# Varying a minibinder against a ChsH2 OB-fold protein

The target was a ChsH2 C-terminal OB-fold domain-containing protein from Nocardiaceae: MTAILSIPLAPVCRDAQTAEFFDGTARGEFLLRENIGTGELLAPQAAVPDDADYRWMPASGRGRIISWTTVYGRNAERTVVPQHILAVVELDEGPWWWTRLVTDGTEPLTGASVHAEFHKSGEADEHEYVPVFVLD

The starting design was a 67-residue minibinder: RKLYFEVEMYKKDGLYIASISLLFSGRKEPETVDLPAKSLKELLEFIEKLARSNGAEIINLRFVELN

The predicted pose of the binder on its target:
């Protein structure tokens, strides 16, 4: 079942360093950076010293909640109201990732299992699919 | 490109919170990542793990008092 986002995602466009990651999200895959010599895995946006030392590898898109916080905004009456949840997730492969967390109104619990869904970040062709995480 | 985490830590409502600002190649992103933990030790471990996972260097790490 695909999650419904009550607050739209901000538009995201690729650059040269993220192009292969977004090729992956467009096909429903979560890719990680792997150090070829050591096997160390890093998050997709990681700043790496030398791109040639790393390769993209498929990951499960699954993990568990480490910590989360509610992001607040203002409604039409300028009252502070909750908008959405951001979470830090430990991926099954080890790296930590921060992401929009989508719930059905259920409060997230530390340690709960989550998985990636990939949602278009905008209406234009250049807007990429981005991962959001959903309770299992 | 180069990623830096600029970190302010504080205690609020029984939790230790890091407010993490992201700087890519010297440009500060407008939004912060807020990372709560149950103790200062746990918070520092969370900050280091998140930085390591993302190839980020931690700068300007400081603890601030809130009234």
């Amino acid at each position: 079942m695909t999650a419904i986002l009550s607050i739209p995602l901000a538009p995201v466009c690729r650059d040269a360093q993220t192009a292969e990651f977004f090729d992956g999200t467009a096909r429903g895959e979560f890719l990680l950076r792997e150090n070829i010599g050591t096997g160390e895995l890093l998050a997709p946006q990681a700043a790496v010293p030398d791109d040639a030392d790393y390769r993209w590898m498929p990951a499960s898109g699954r993990g568990r909640i480490i910590s989360w916080t509610t992001v607040y905004g203002r409604n039409a009456e300028r009252t502070v109201v909750p908008q959405h949840i951001l979470a830090v997730v430990e991926l099954d492969e080890g790296p930590w990732w921060w992401t929009r967390l989508v719930t059905d109104g259920t409060e997230p619990l530390t340690g709960a299992s989550v998985h990636a869904e990939f949602h278009k970040s905008g209406e234009a062709d250049e807007h990429e699919y981005v991962p959001v995480f959903v309770l299992d | 490109r180069k990623l830096y985490f600029e970190v302010e830590m504080y205690k609020k409502d029984g939790l230790y919170i890091a407010s993490i600002s992201l700087l890519f190649s010297g440009r500060k992103e407008p939004e912060t990542v807020d990372l709560p933990a149950k103790s200062l030790k746990e918070l520092l471990e969370f900050i280091e793990k998140l930085a390591r996972s993302n190839g980020a260097e931690i700068i300007n790490l400081r603890f601030v008092e809130l009234n």

The site centred on a target strand carrying two tryptophans, W96 and W98. The binder's helix laid F46, K49, L50 and S53 against target W96, while binder L22, V33, L50 and N54 gathered around target W98. Alongside, the binder's third strand ran past target S67, W68, T69 and V88.

All structures and binding outcomes here came from computation, and none was measured in the lab. Each trial altered the running best, the top-ranked design up to that point. Target residues are labelled as such, and all others belong to the binder.

## The helix and neighbouring strands

In trial 1, L3V, F46I and K49H, swapped into the starting design, greatly impaired predicted binding. F46 had rested on target I66 and W96, K49 had lain against the same tryptophan, and L3 had only grazed target A47. The variant could not be placed reliably, so its contacts were unknown. Reshaping two helix side chains may have spoiled the fit around target W96.

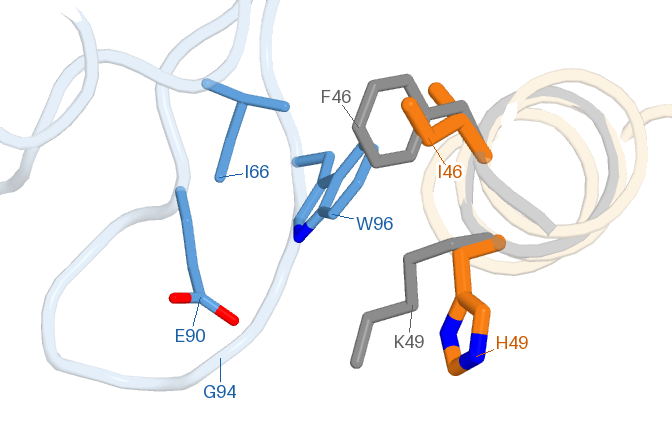
K49H and F46I laid onto the earlier pose, with old side chains in gray, new ones in orange, and target I66, E90, G94 and W96 in blue. Dashes in these pictures mark polar contacts in a single prediction; the text goes by what most predictions agree on, which may be fewer bonds.

In trial 2, L3V alone appeared inconsequential for predicted binding. This first-strand residue went from brushing target A47 to brushing target Q45, staying peripheral. That pointed to the helix substitutions as the likelier cause of the previous loss, without separating them. The starting design remained the running best.

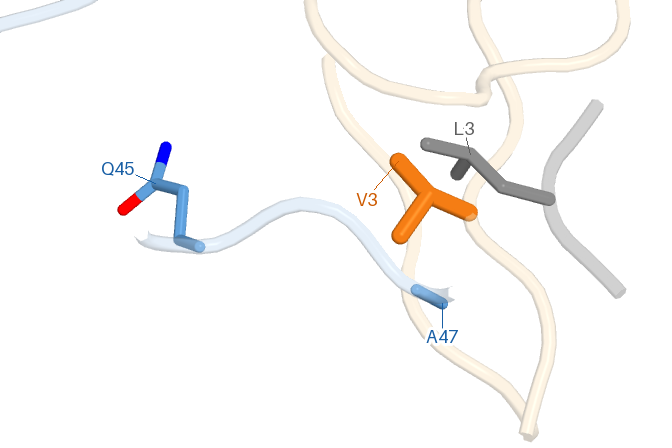
L3V near target Q45 and A47.

In the L35D variant of trial 3, predicted recognition of the target was far poorer than in the running best. The third-strand leucine had nestled against target V88, and with aspartate no dependable arrangement emerged. Burying a carboxylate against a nonpolar side chain strips away its water without offering a partner, a likely reason for the loss.

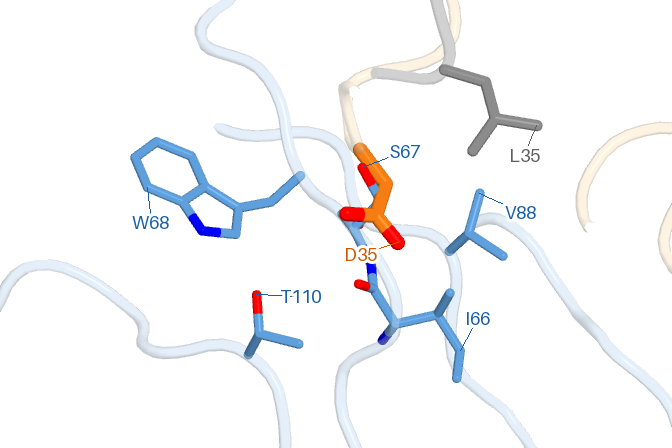
L35D laid onto the earlier pose, with target I66, S67, W68, V88 and T110.

By the model's reckoning, trial 4's D34E, K49R and G55K made a far stronger binder than the running best. Position 34 leaned on target T69 both before and after. R49 kept the lysine's contact with target W96 and added a salt bridge to target E90. In a loop, G55 had skimmed target A46 and A47, whereas K55 had a side chain to lay against target L42. Either new interaction could have contributed, and all three substitutions were carried forward.

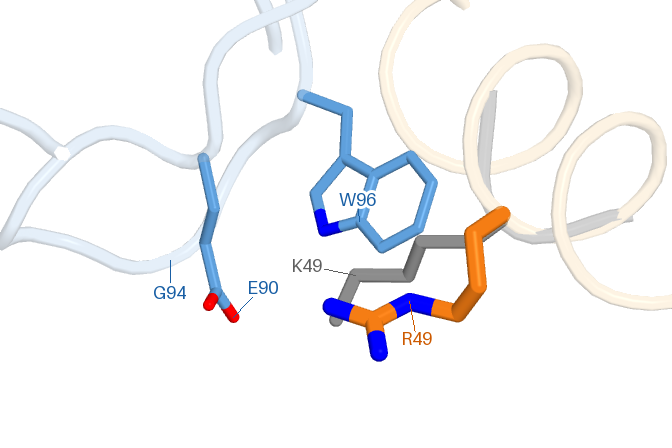
K49R with target E90, G94 and W96.

## The second and third strands and the loop between them

Introduced in trial 5, S25I boosted predicted binding. The loop serine had made no lasting contact. Isoleucine settled among target T18, F21, F22, P44, Q45 and W97, with a backbone hydrogen bond to that glutamine. This largely nonpolar pocket probably suited a branched hydrocarbon better than a small hydroxyl group. Nearby, L23 gained a backbone hydrogen bond to target W98, and F24 met target L86. S25I joined the running best.

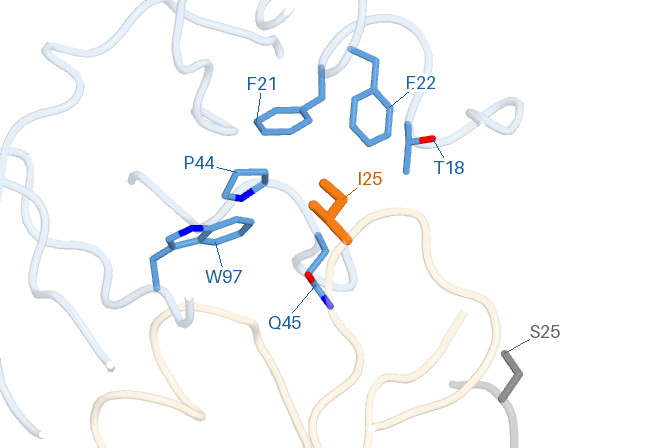
S25I, with the old binder laid onto the new pose, among target T18, F21, F22, P44, Q45 and W97.

In trial 6, L22E with R49K appeared detrimental to predicted binding. On the second strand, L22 had pressed against target W98, but glutamate only grazed target Q45. K49 stayed on target W96 without bridging to target E90, and the L23 backbone bond to target W98 disappeared. A charge was plausibly a poor substitute for leucine beside an aromatic ring, though either substitution could have been responsible. Neither was kept.

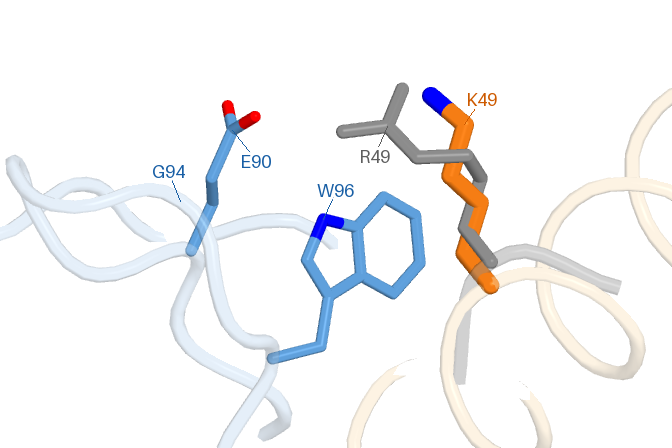
R49K with target E90, G94 and W96.

With L22V and P36K in trial 7, modelled recognition of the target improved over the running best. Valine preserved the nonpolar contact with target W98 in a smaller side chain. P36 had made a backbone hydrogen bond to target S67, whereas K36 lay against that serine and bonded to the backbone of target W68. The backbone bond from E34 also moved from target T69 to target S67, and V33 reached target V88. Removing proline may have let the third strand settle, but neither substitution was tested alone. Both were carried forward.

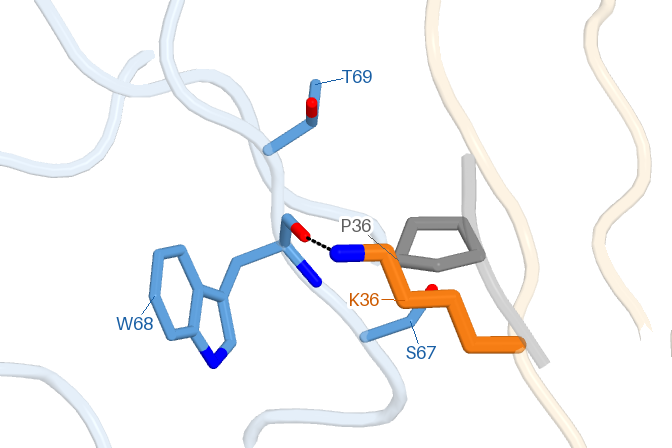
P36K beside target S67, W68 and T69.

Trial 8's L23Y variant was computed to be about as good a binder as the running best. Leucine and tyrosine made the same hydrogen bond to target W98 through the backbone, which probably explained why the side chain mattered so little. L23 was retained.

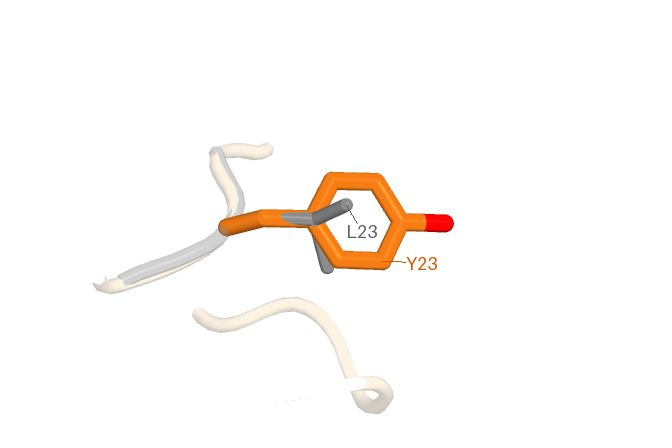
L23Y, with no target residue near enough to be drawn.

Placed in the running best for trial 9, K36T did not appreciably alter predicted binding. Threonine hardly reached target S67 and lacked lysine's bond to the backbone of target W68. That bond therefore seemed dispensable, and an unlikely sole explanation for the gain in trial 7. K36 stayed.

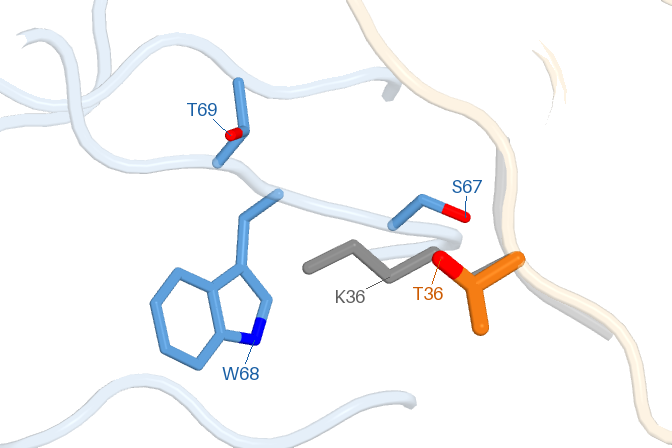
K36T beside target S67, W68 and T69.

In trial 10, L23E, I25L and E48K together appeared to make little difference to predicted binding. E23 preserved the backbone bond to target W98. L25 lost touch with target T18 but still sat against target F21, F22, P44 and Q45. Helix position 48 had no persistent contact with either charge. Each position thus kept roughly its former role, and the running best was unchanged.

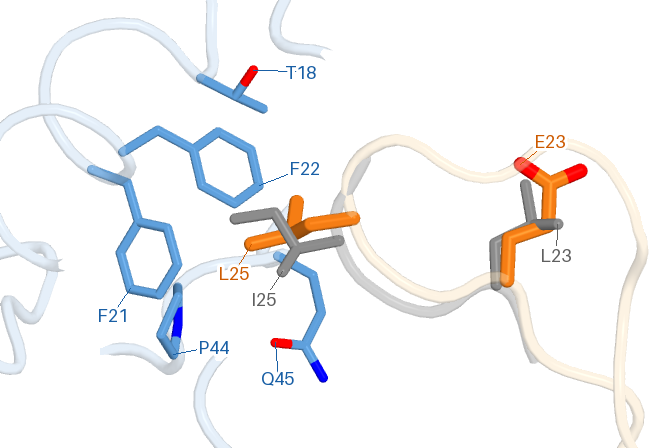
I25L and L23E with target T18, F21, F22, P44 and Q45.

## Around the tryptophans and along the rim

In trial 11's E34S and R49A variant, predicted recognition was about equal to that of the running best. S34 still touched target T69 but lost glutamate's hydrogen bond to it, along with the backbone bond to target S67. A49 touched target W96 without a salt bridge to target E90. A new backbone bond from K36 to target S67 may have compensated in part. Neither substitution was adopted, but the result suggested that the salt bridge was not essential.

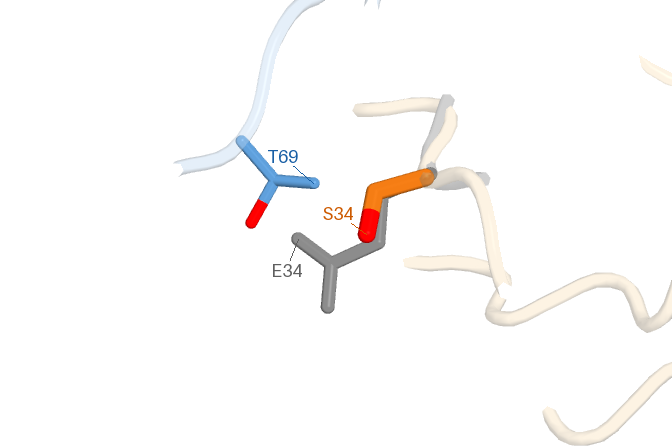
E34S beside target T69.

By the model's estimate, the K2V variant of trial 12 was a weaker binder than the running best. Both residues merely brushed target A47, so the local contacts did not explain the result. Farther away, L23 lost its backbone bond to target W98 and F24 left target L86 and W98. New contacts, including a salt bridge from R1 to target D15, apparently did not make up the difference.

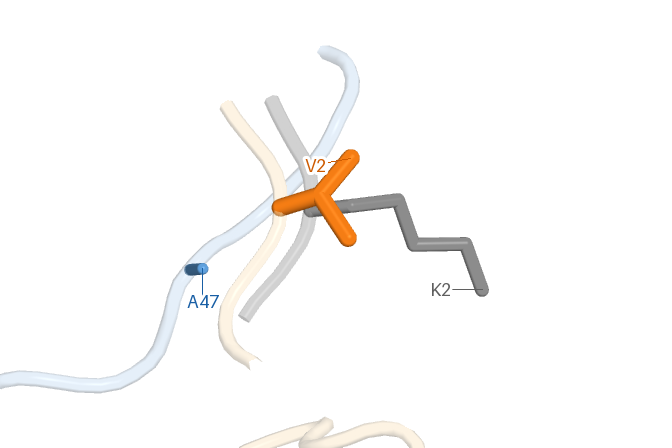
K2V near target A47.

Swapped in together for trial 13, R49K and L50F impaired predicted binding. K49 remained on target W96, trading the bridge to target E90 for a hydrogen bond to the backbone of target G94. F50 met target V88, W96 and W98, just as leucine had. However, F24 shifted from target L86 and T99 to target V12, W97 and V130, and the L23 backbone bond was lost. The larger ring may have crowded the centre of the interface, although its effect could not be separated from the lysine's.

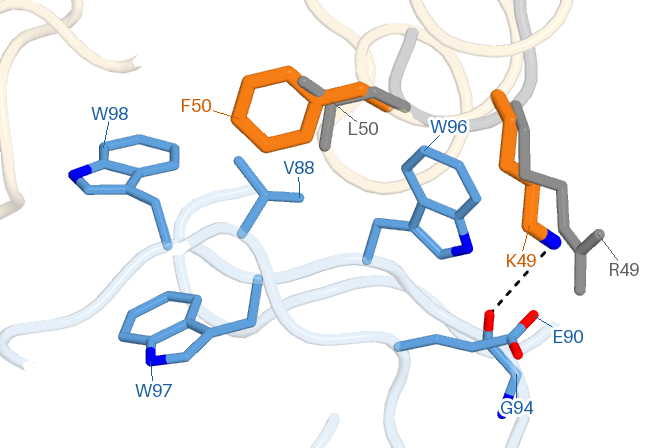
L50F and R49K with target V88, E90, G94, W96, W97 and W98.

In trial 14, I25L alone appeared neutral for predicted binding. Leucine held on to target F21, P44 and Q45 while giving up target T18 and F22. Together with trial 10, this suggested that the pocket accepted a nonpolar side chain of this size with either branching pattern. The running best kept I25.

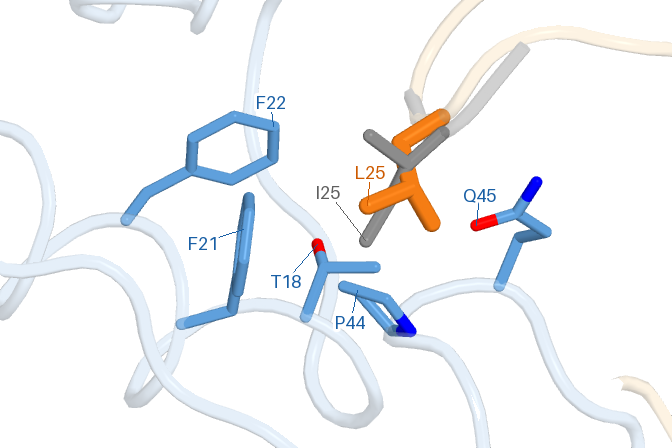
I25L with target T18, F21, F22, P44 and Q45.

With Y10F and E34V in trial 15, computed recognition roughly matched that of the running best. Position 10, on the first strand, made no sustained contact in either form. V34 lost the hydrogen bond to target T69 but still rested on it and kept the backbone bond to target S67. As with serine earlier, the carboxylate seemed unnecessary. Neither substitution was carried forward.

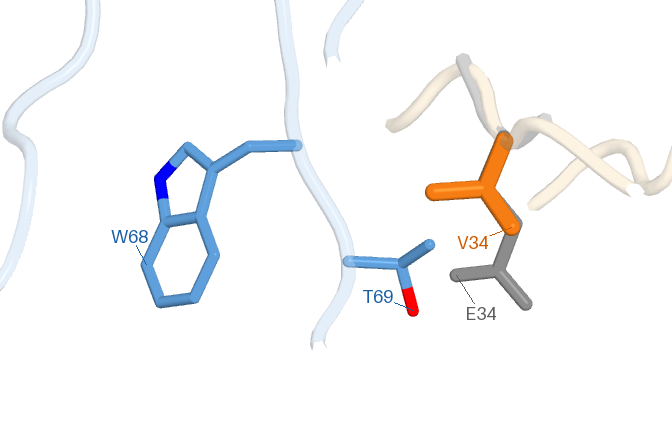
E34V beside target W68 and T69.

Trial 16's L3S, V22W and R49Y variant was predicted to be a far weaker binder than the running best. Position 3 remained marginal. W22 touched target Q45 as well as valine's partner, target W98, while Y49 lay on target W96 without the salt bridge. Around them, F5 and the L23 backbone both let go of target W98, and F24 left target L86. A tryptophan at position 22 might have displaced its neighbours, though the other substitutions could also have contributed.

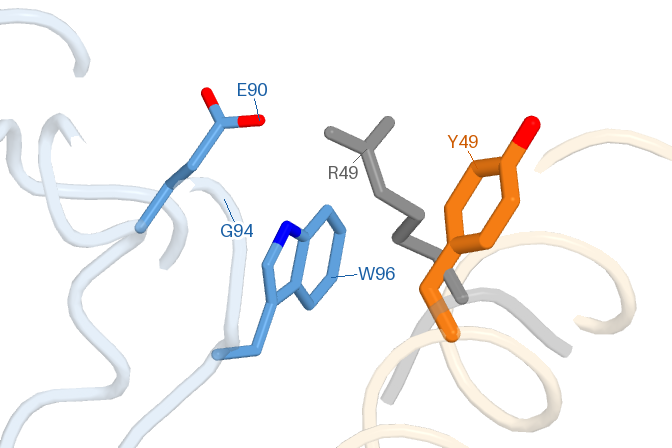
R49Y with target E90, G94 and W96.

Brought into the helix in trial 17, F46L and N54F reduced predicted binding. L46 still met target W96 but no longer reached target I66. F54 kept the backbone bond to target A47 and spread from target W98 onto target A43, Q45 and W97, yet lacked asparagine's hydrogen bond to the backbone of target W96. The L23 bond was lost again, and F24 shifted. The added nonpolar contact apparently could not offset these losses, whichever substitution caused the decline.

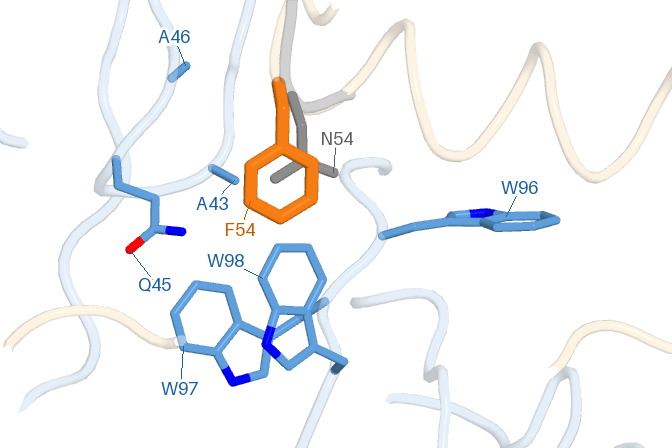
N54F among target A43, Q45, A46, W96, W97 and W98.

In trial 18, K36L with R49L appeared highly detrimental to predicted binding. L36 scarcely met target S67 and made no bond to target W68, while L49 kept target W96 but lost target E90. Similar losses had been tolerated separately in trials 9 and 11, so they did not readily explain so large a drop. Their combination may have mattered, as may the loop's separation from the target, with L23 losing its backbone bond and F24 leaving target L86 and T99.

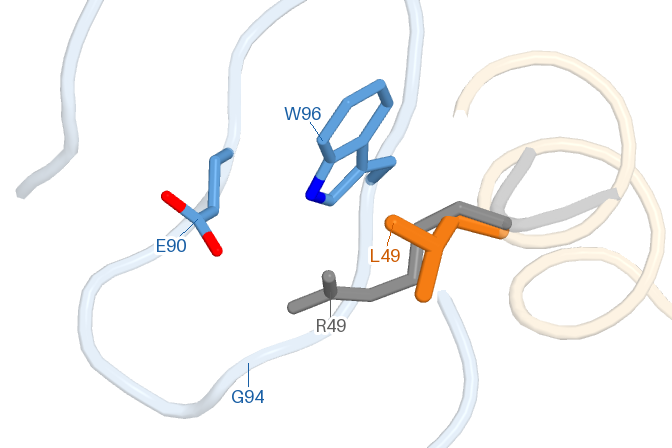
R49L with target E90, G94 and W96.

In trial 19's E34P and R49K variant, modelled recognition was far poorer than in the running best. P34 still touched target T69 but lost the hydrogen bonds to it and to target S67. K49 rested on target W96 without its bridge. Trial 11 had tolerated comparable losses, but here V33 also left target L86, and K55 lost a salt bridge to target E40. Proline, which lacks a backbone NH and restricts the chain, may have distorted the strand as serine and valine had not, although it was not tested alone.

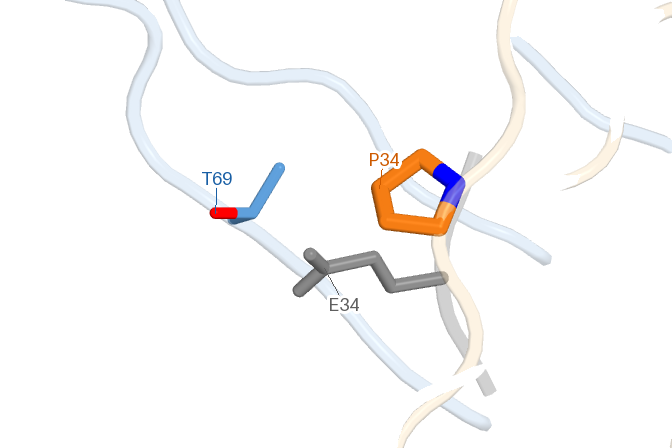
E34P beside target T69.

## The whole interface

The best design overall came from trial 7 and carried L22V, S25I, D34E, P36K, K49R and G55K. It ranked far above the start in predicted binding, with a confidently modelled interface.

Its sequence was: RKLYFEVEMYKKDGLYIASISVLFIGRKEPETVELKAKSLKELLEFIERLARSNKAEIINLRFVELN

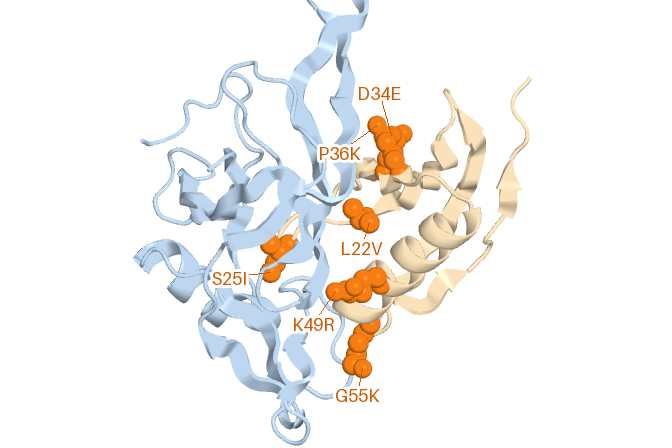
The whole final complex, with the target in pale blue, the binder in pale orange and the side chains that differ from the start as orange spheres.

The predictions favored nonpolar cover over target V88, W96 and W98, supplied by F5, V22, F24, V33, L35, F46 and L50. They also favored isoleucine or leucine at position 25, in the pocket by target F21 and P44. S25I was the only gain traced to a single substitution. The adjoining loop seemed to matter too, since many lower-ranked variants lost the L23 backbone bond to target W98 and the F24 contact with target L86.

Polar contacts framed this core. S53 and N54 bonded to the target's backbone, and the third strand bonded along target S67 to T69. Side chains were fairly interchangeable at position 23 (leucine, tyrosine or glutamate), position 34 (glutamate, serine or valine) and position 36 (lysine or threonine). R49 and K55 arrived as part of a large gain and ended up paired with target E90 and E40, making them reasonable choices, although alanine was tolerated at 49 alongside E34S.

Among single substitutions, the predictions argued most strongly against aspartate at 35, and also against valine at 2, for unclear reasons. With less certainty, because each came with other changes, they disfavored proline at 34, glutamate or tryptophan at 22, smaller side chains at 46, phenylalanine at 50 or 54, and leucine at both 36 and 49. Overall, they favored closely fitting nonpolar side chains around the target's tryptophans, a filled pocket beside them, and a backbone free to hydrogen-bond along the edges.